# Designing a minibinder for a bacterial cation-binding hemerythrin HHE family protein

Target: MNSTLIFQEPTQAVVLGYAPMDDVHAEFADVIARAAACNDADFMSCLDEVIRHLRSHFEAEDAWMRASDFPPKDCHMQEHAAVLRSADEVCALPAERQVDVGRAFVRELADWFPGHADYLDSALAAWMCKRAHGGKPIVLHRREKSE

Starting binder: RIDFKAARSTFERLPAEEKVEFLKKFIEEIQAYIEESIRNNGGGDGEDVPEYFVFYNLFKFQYRIETAIEKARQ

Predicted starting complex, target first:
């Protein structure tokens, strides 16, 4: 019924309660929407904006995780790196193939993001919010996880 | 238990024509594990399920991209 309407899946995923993260997630939704809507003649410029946003987005989150010693940072950062390696593969294709595969990249990125946000970014946002409200994070006892 | 780091390294070293099938089989293995864990744990104590779902989500993304790349090369 309204799956093709103004429902913006990334917009729902970006509201996690940590304003710096919500800001970059809003930018993600914007660049994805522009790339999905643009014609083929403009697509390579739109794709470049998506990939540039991804690099900036993941670098900001990685920096927050490192600076705060976020306990699950290794897994989260590795997921960011894997997505960026796929972007590199798309960019390494011959130019005449990049539009078709690039459009698949944008679509699959949009499909991947809600799960990433729900399971990984939400934990980071909660962690950062506790720090921003004047307290050390006490939700996780990292030394006590034996696994 | 799935060694995701080893699987990623193996995937990255594979010839292009083998990447899609590797990911397909690996995704099926992850999905089977998640379903088994949910069935056995009732959703309460599946400590590994969030981790397996995160990797399922990532490998599904990679599978779809590698499939598109493979089709573009034909």
């Amino acid at each position: 019924m309204n799956s093709t309407l103004i429902f913006q899946e990334p917009t729902q995923a970006v509201v996690l309660g940590y304003a710096p993260m919500d800001d970059v997630h809003a930018e993600f939704a914007d660049v994805i929407a522009r790339a999905a809507a643009c014609n083929d003649a403009d697509f390579m410029s739109c794709l470049d904006e998506v990939i540039r946003h991804l690099r900036s987005h993941f670098e900001a989150e990685d920096a927050w995780m490192r600076a705060s010693d976020f306990p699950p940072k290794d897994c989260h950062m590795q997921e960011h790196a894997a997505v960026l390696r796929s972007a590199d593969e798309v960019c390494a294709l011959p130019a005449e193939r990049q539009v078709d595969v690039g459009r698949a990249f944008v679509r699959e990125l949009a499909d991947w993001f809600p799960g990433h946000a729900d399971y990984l970014d939400s934990a980071l946002a909660a962690w950062m919010c506790k720090r921003a409200h004047g307290g050390k994070p006490i939700v996780l006892h990292r030394r006590e996880k034996s696994e | 238990r799935i060694d995701f780091k080893a699987a990623r390294s193996t995937f990255e070293r594979l010839p292009a024509e083998e990447k899609v099938e590797f990911l397909k089989k690996f995704i099926e293995e992850i999905q089977a594990y998640i379903e088994e864990s949910i069935r056995n744990n009732g959703g309460g104590d599946g400590e590994d399920v969030p981790e397996y779902f995160v990797f399922y989500n990532l490998f599904k993304f990679q599978y779809r991209i590698e499939t598109a790349i493979e089709k573009a090369r034909q």

All structures and changes in binding described here are computed predictions, not experimental observations.

## The middle of the binder's third helix

Q: Binder Gln62 only grazes target Ala82 and Ser86. What does Q62R do?

A: Predicted binding is about the same, so the starting design remains the reference, the best so far. Arg62 rests against Ala82, hydrogen-bonds to Ser86 and forms a salt bridge with target Glu89. It also nears target Arg85, whose like charge may cancel those gains.

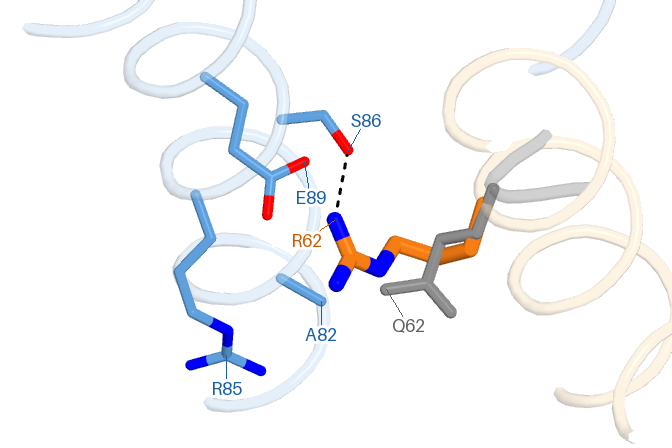
Q62R beside target Ala82, Arg85, Ser86 and Glu89, with the old side chain gray, the new one orange and target residues blue. Each close-up shows one of several predicted models, with close polar atoms joined by dashes; the text goes by what most predictions agree on, which may be fewer bonds.

Q: Binder Phe61 nestles among target Val83, Ser86, Phe105, Glu108, Leu109 and Trp112. How does F61R fare?

A: Predicted binding is far weaker, and the binder can no longer be placed reliably. This largely hydrophobic pocket probably suits an aromatic ring much better than a charged group that must shed water to enter.

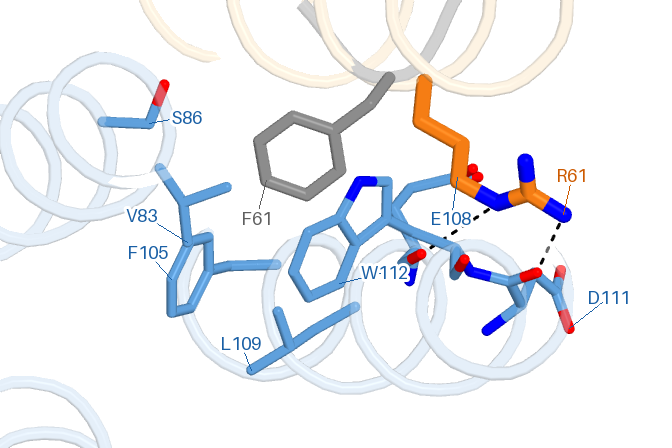
F61R among target Val83, Phe105, Leu109 and Trp112.

Q: Binder Asn57 lies against target Trp112 and hydrogen-bonds to its backbone, while Gln62 skims target Ala82 and Ser86. What follows from N57T with Q62Y?

A: The pair weakens predicted binding. Thr57 hardly reaches Trp112, and Tyr62 only brushes target Ala82, Arg85 and Ser86. The lost hydrogen bond is a plausible cause, though the two mutations are not separated here.

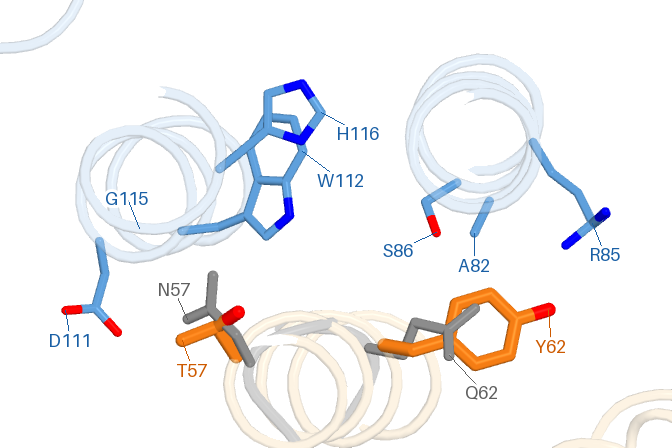
N57T and Q62Y with target Ala82, Arg85, Ser86 and Trp112.

Q: Binder Phe61 occupies the pocket, and Ile69 leans on target Glu89 and Leu93. What happens with F61W and I69T?

A: Binding is predicted to be much weaker, with no trustworthy pose. Tryptophan may be too bulky for the pocket, and threonine offers Leu93 less nonpolar surface. Either could contribute.

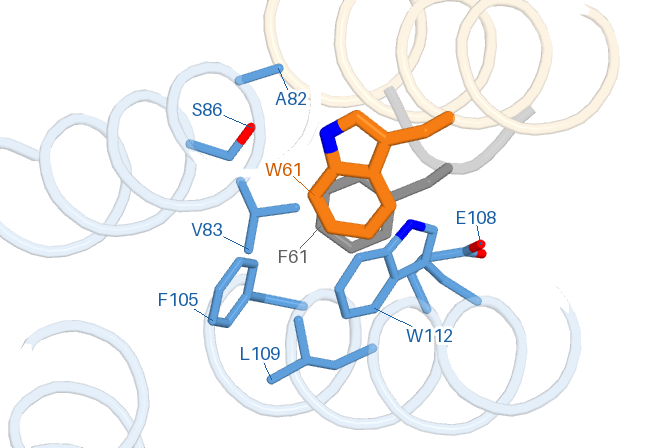
F61W among target Val83, Phe105, Leu109 and Trp112.

Q: This round combines F61W in the pocket with I69L, where binder Ile69 meets target Glu89 and Leu93. What is the result?

A: Predicted binding is again far weaker and the pose uncertain. Keeping position 69 hydrophobic does not help, which casts suspicion on the shared Trp61, although it is never tried alone.

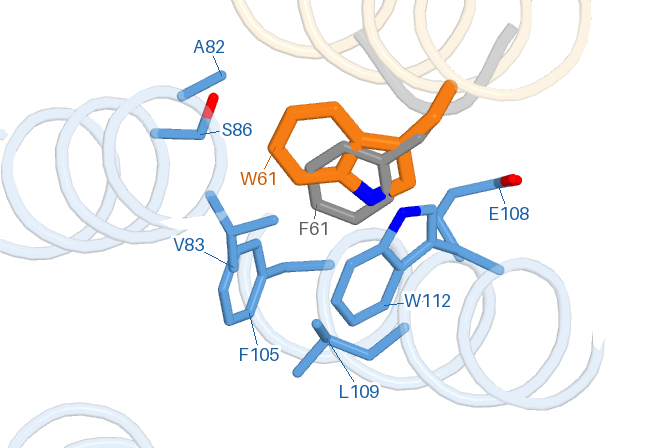
F61W with target Ala82, Val83, Ser86 and Trp112 nearby.

## The second and third helices

Q: Binder Lys19, in the second helix, just reaches target Glu89. Ala68, in the third, lightly contacts target Val101 and Ala104. What do K19Q and A68Y do together?

A: Predicted binding hardly moves, and neither is kept. Gln19 has no lasting target contact, while Tyr68 sits against Ala104 and hydrogen-bonds to target Arg107. These peripheral contacts may be worth little, or the mutations may offset each other.

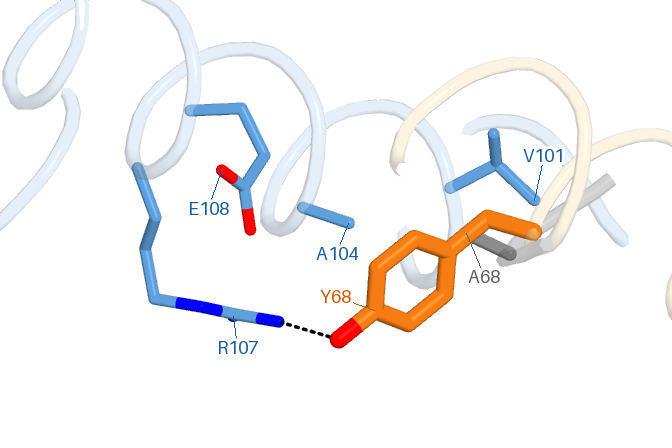
A68Y near target Val101, Ala104, Arg107 and Glu108.

Q: Binder Asn57 bonds to the backbone of target Trp112, and Phe61 fills the neighboring pocket. How does N57I with F61E turn out?

A: The model predicts much weaker binding and finds no dependable pose. Isoleucine's side chain cannot make the hydrogen bond, and glutamate would put a negative charge in a greasy pocket beside target Glu108. Both are plausible liabilities.

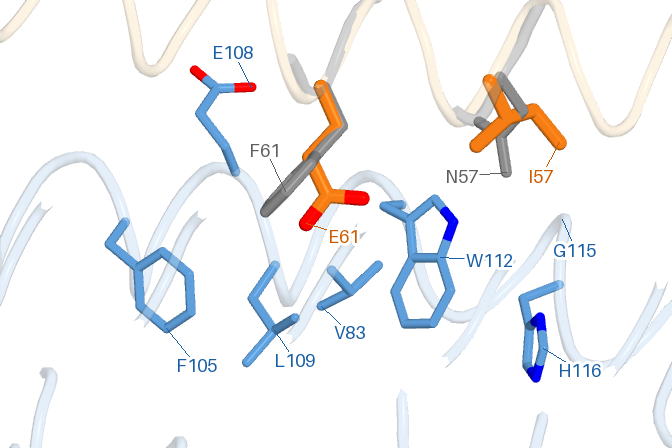
F61E and N57I, laid onto the reference's pose, near target Phe105, Glu108 and Trp112.

Q: Binder Gln31, in the second helix, makes no persistent contact with the target. What does Q31E do?

A: Predicted binding is stronger, and this design becomes the reference. Glu31 makes no persistent target contact either, so contacts do not explain the gain.

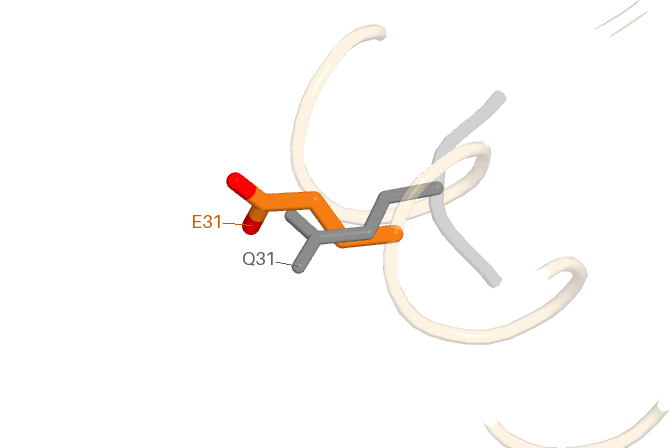
Q31E, with no target residue close enough to be drawn.

Q: Binder Phe61 sits in the pocket, and Arg64 lies along target Glu108, forming a salt bridge with it. What comes of F61L with R64A?

A: Far weaker binding is predicted, without a reliable pose. Leucine may underfill the pocket, and alanine cannot form the salt bridge. Their shares of the loss are unknown.

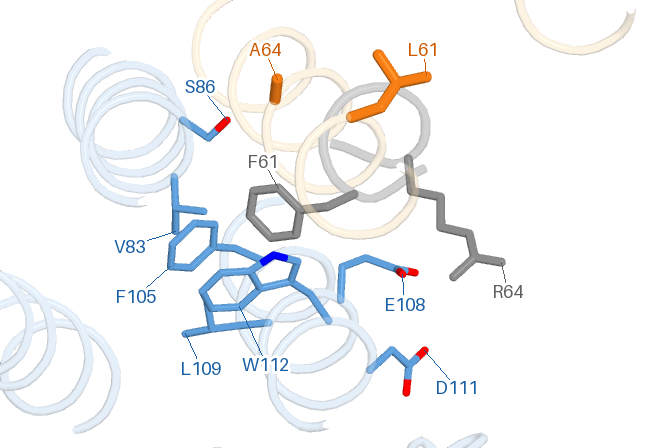
F61L and R64A, laid onto the reference's pose, near target Phe105, Glu108, Asp111 and Trp112.

Q: What does N57L do alone, at the binder asparagine that hydrogen-bonds to target Trp112?

A: It gives weaker predicted binding. Leu57 rests against target Gly115 instead, and the bond to Trp112 is gone. As with Thr57 and Ile57, the side chain lacks asparagine's amide, suggesting that this precisely placed polar group matters.

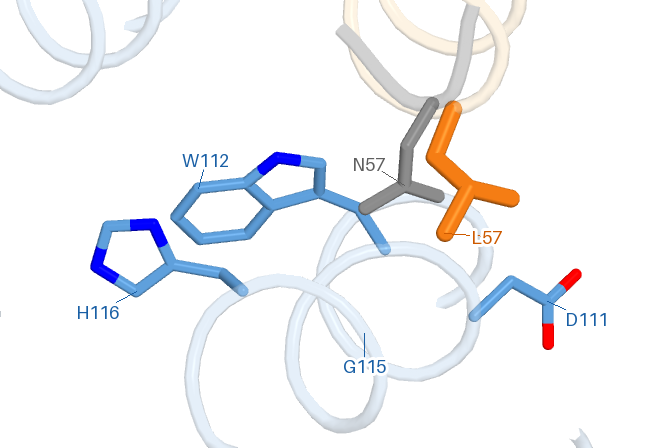
N57L near target Asp111, Trp112, Gly115 and His116.

Q: Binder Glu35, in the second helix, has no regular target contact, while Leu58 presses against target Glu79 and Ala82. How do E35R and L58V fare?

A: Together they make predicted binding stronger, and both join Q31E in the new reference. Arg35 also stays clear of the target, and Val58 keeps only the Glu79 contact. A smaller side chain might let the helix seat better, or the charge reversal might act indirectly, but neither mutation can be credited alone.

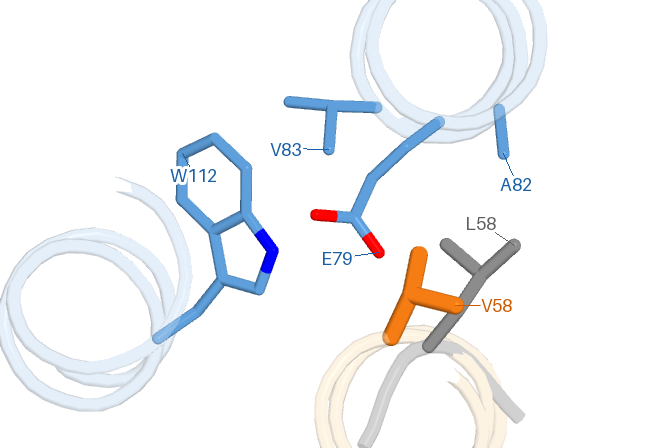
L58V near target Glu79, Ala82, Val83 and Trp112.

## The first half of the third helix and its neighbors

Q: Binder Lys60 makes glancing contact with Leu5, in a loop near the target's N-terminus. What does K60W do?

A: Predicted binding becomes much weaker. Trp60 meets target Asn2, the pose shifts, and binder Pro50 loses its contact with target Tyr119. The bulky ring may push the helix out of position.

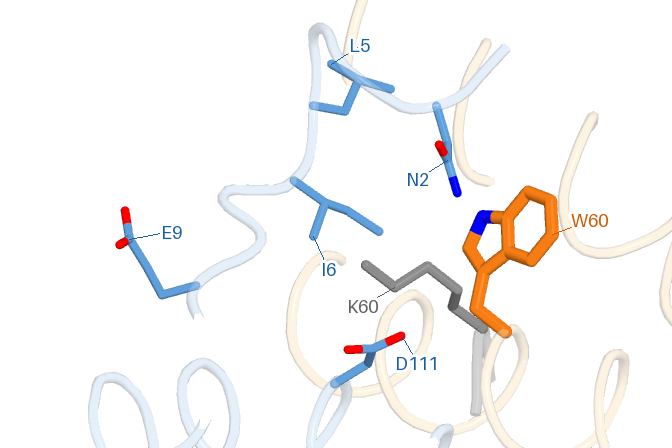
K60W near target Asn2, Leu5, Ile6, Glu9 and Asp111.

Q: Binder Val54 lies against target Tyr119 and Leu120, and Gln62 brushes target Ala82, Arg85 and Ser86. What happens with V54S and Q62R?

A: The combination leaves predicted binding far weaker. Ser54 trades its hydrophobic contacts for a hydrogen bond to target Glu79. Arg62 again bonds to Ser86 and Glu89 while crowding the like-charged Arg85. Since Q62R was neutral on the starting design, the lost valine packing is the likelier cause.

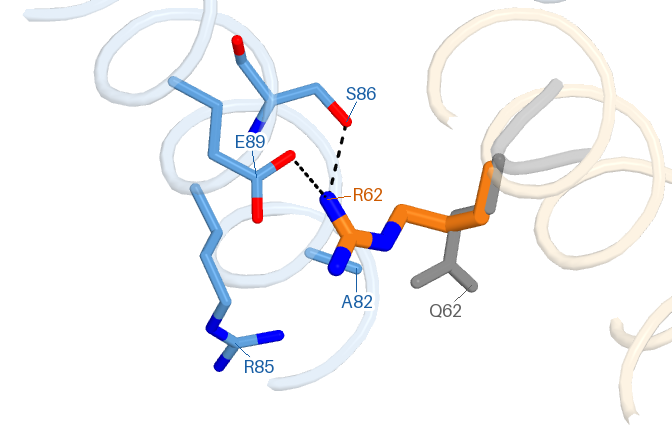
Q62R with target Ala82, Arg85, Ser86 and Glu89.

## The first two helices and the pocket region

Q: Binder Glu31 has no stable contact with the target. What does E31V do?

A: Predicted binding is essentially unchanged, and Glu31 stays. Val31 gains no stable contact, while elsewhere binder Arg64 loses a salt bridge that the reference makes with target Asp111. The earlier gain at position 31 therefore seems not to require a negative charge.

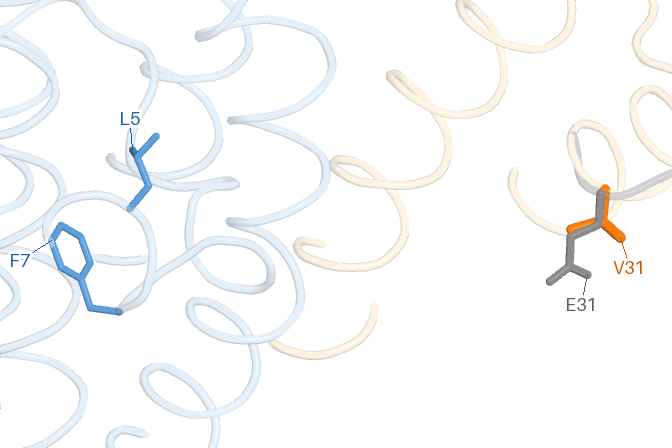
E31V with target Leu5 and Phe7.

Q: Binder Glu12, in the first helix, forms a salt bridge with target Arg85, and Ile65 contacts target Phe105 and Glu108. What do E12N and I65V do?

A: Predicted binding stays level, so the reference stands. Asn12 only grazes Arg85, Val65 keeps both contacts, and binder Lys19 gains a salt bridge with target Glu89. The new bridge may compensate for the lost one.

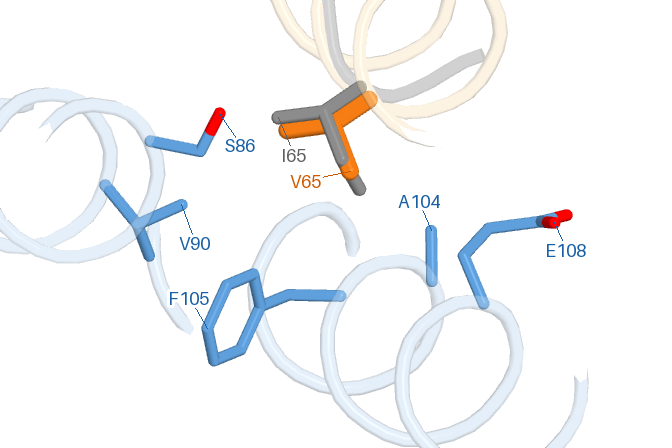
I65V near target Val90, Ala104, Phe105 and Glu108.

Q: Binder Phe4, in the first helix, makes no consistent target contact. How does F4Y fare?

A: Weaker binding is predicted. Tyr4 has no consistent target contact either, so the interface offers no explanation. The added hydroxyl might disturb the binder's own packing.

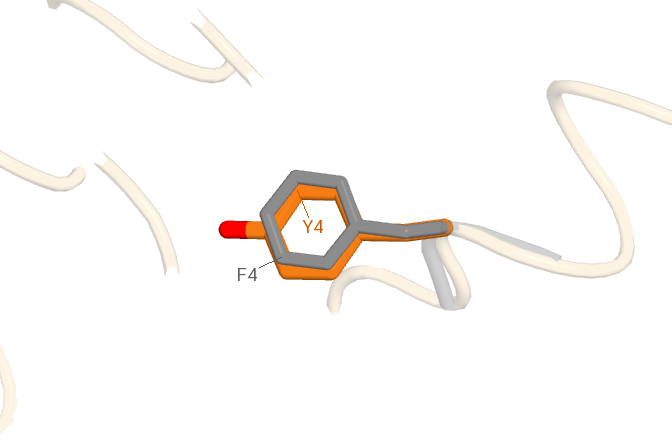
F4Y, with no target residue within drawing range.

Q: What does F61E do alone, where binder Phe61 meets target Val83, Phe105, Leu109 and Trp112?

A: Predicted binding is far weaker, with no credible pose. This mutation is thus sufficient for a loss like that seen alongside N57I, probably because it replaces the ring's packing with a buried charge.

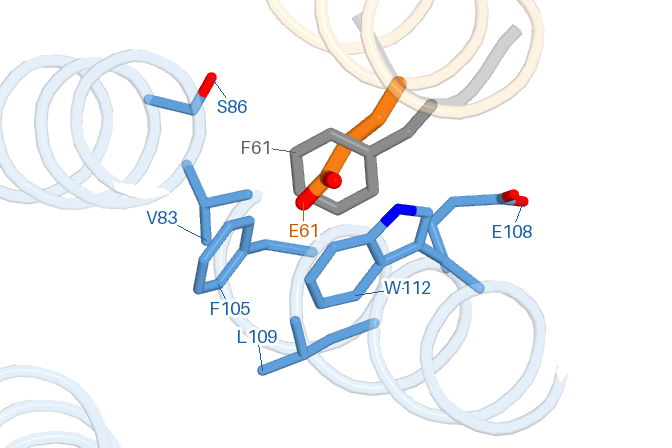
F61E among target Val83, Phe105, Glu108, Leu109 and Trp112.

## The whole interface

The best design carries Q31E, E35R and L58V. Its modelled interface is confident, and its predicted binding is far stronger than that of the starting design.

Final binder: RIDFKAARSTFERLPAEEKVEFLKKFIEEIEAYIRESIRNNGGGDGEDVPEYFVFYNVFKFQYRIETAIEKARQ

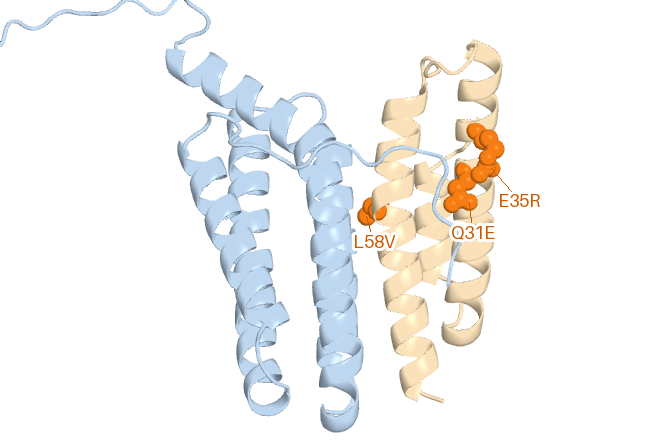
The final complex, with the target pale blue, the binder pale orange and side chains that differ from the start as orange spheres.

The predictions favor a binder whose third helix carries the interface, centered on Phe61 in the pocket lined by target Val83, Phe105, Leu109 and Trp112. Charged replacements there are strongly disfavored, as are tryptophan and leucine, though those two are tried only in pairs. The predictions also favor Asn57, for its bond to the backbone of target Trp112, and probably a hydrophobic residue at binder position 54, facing target Tyr119 and Leu120.

Around this core, the best design keeps binder Arg64 paired with target Glu108 and Asp111, Val58 against target Glu79, and Ile69 against target Leu93, although none is tested alone. Binder position 65, beside target Phe105, appears to accept isoleucine or valine.

Tryptophan at binder position 60 and tyrosine at position 4 are best avoided. Extra polar contacts from binder positions 62 and 68 bring no predicted gain in these rounds, while positions away from the target, such as 31, can matter in ways that contacts do not reveal.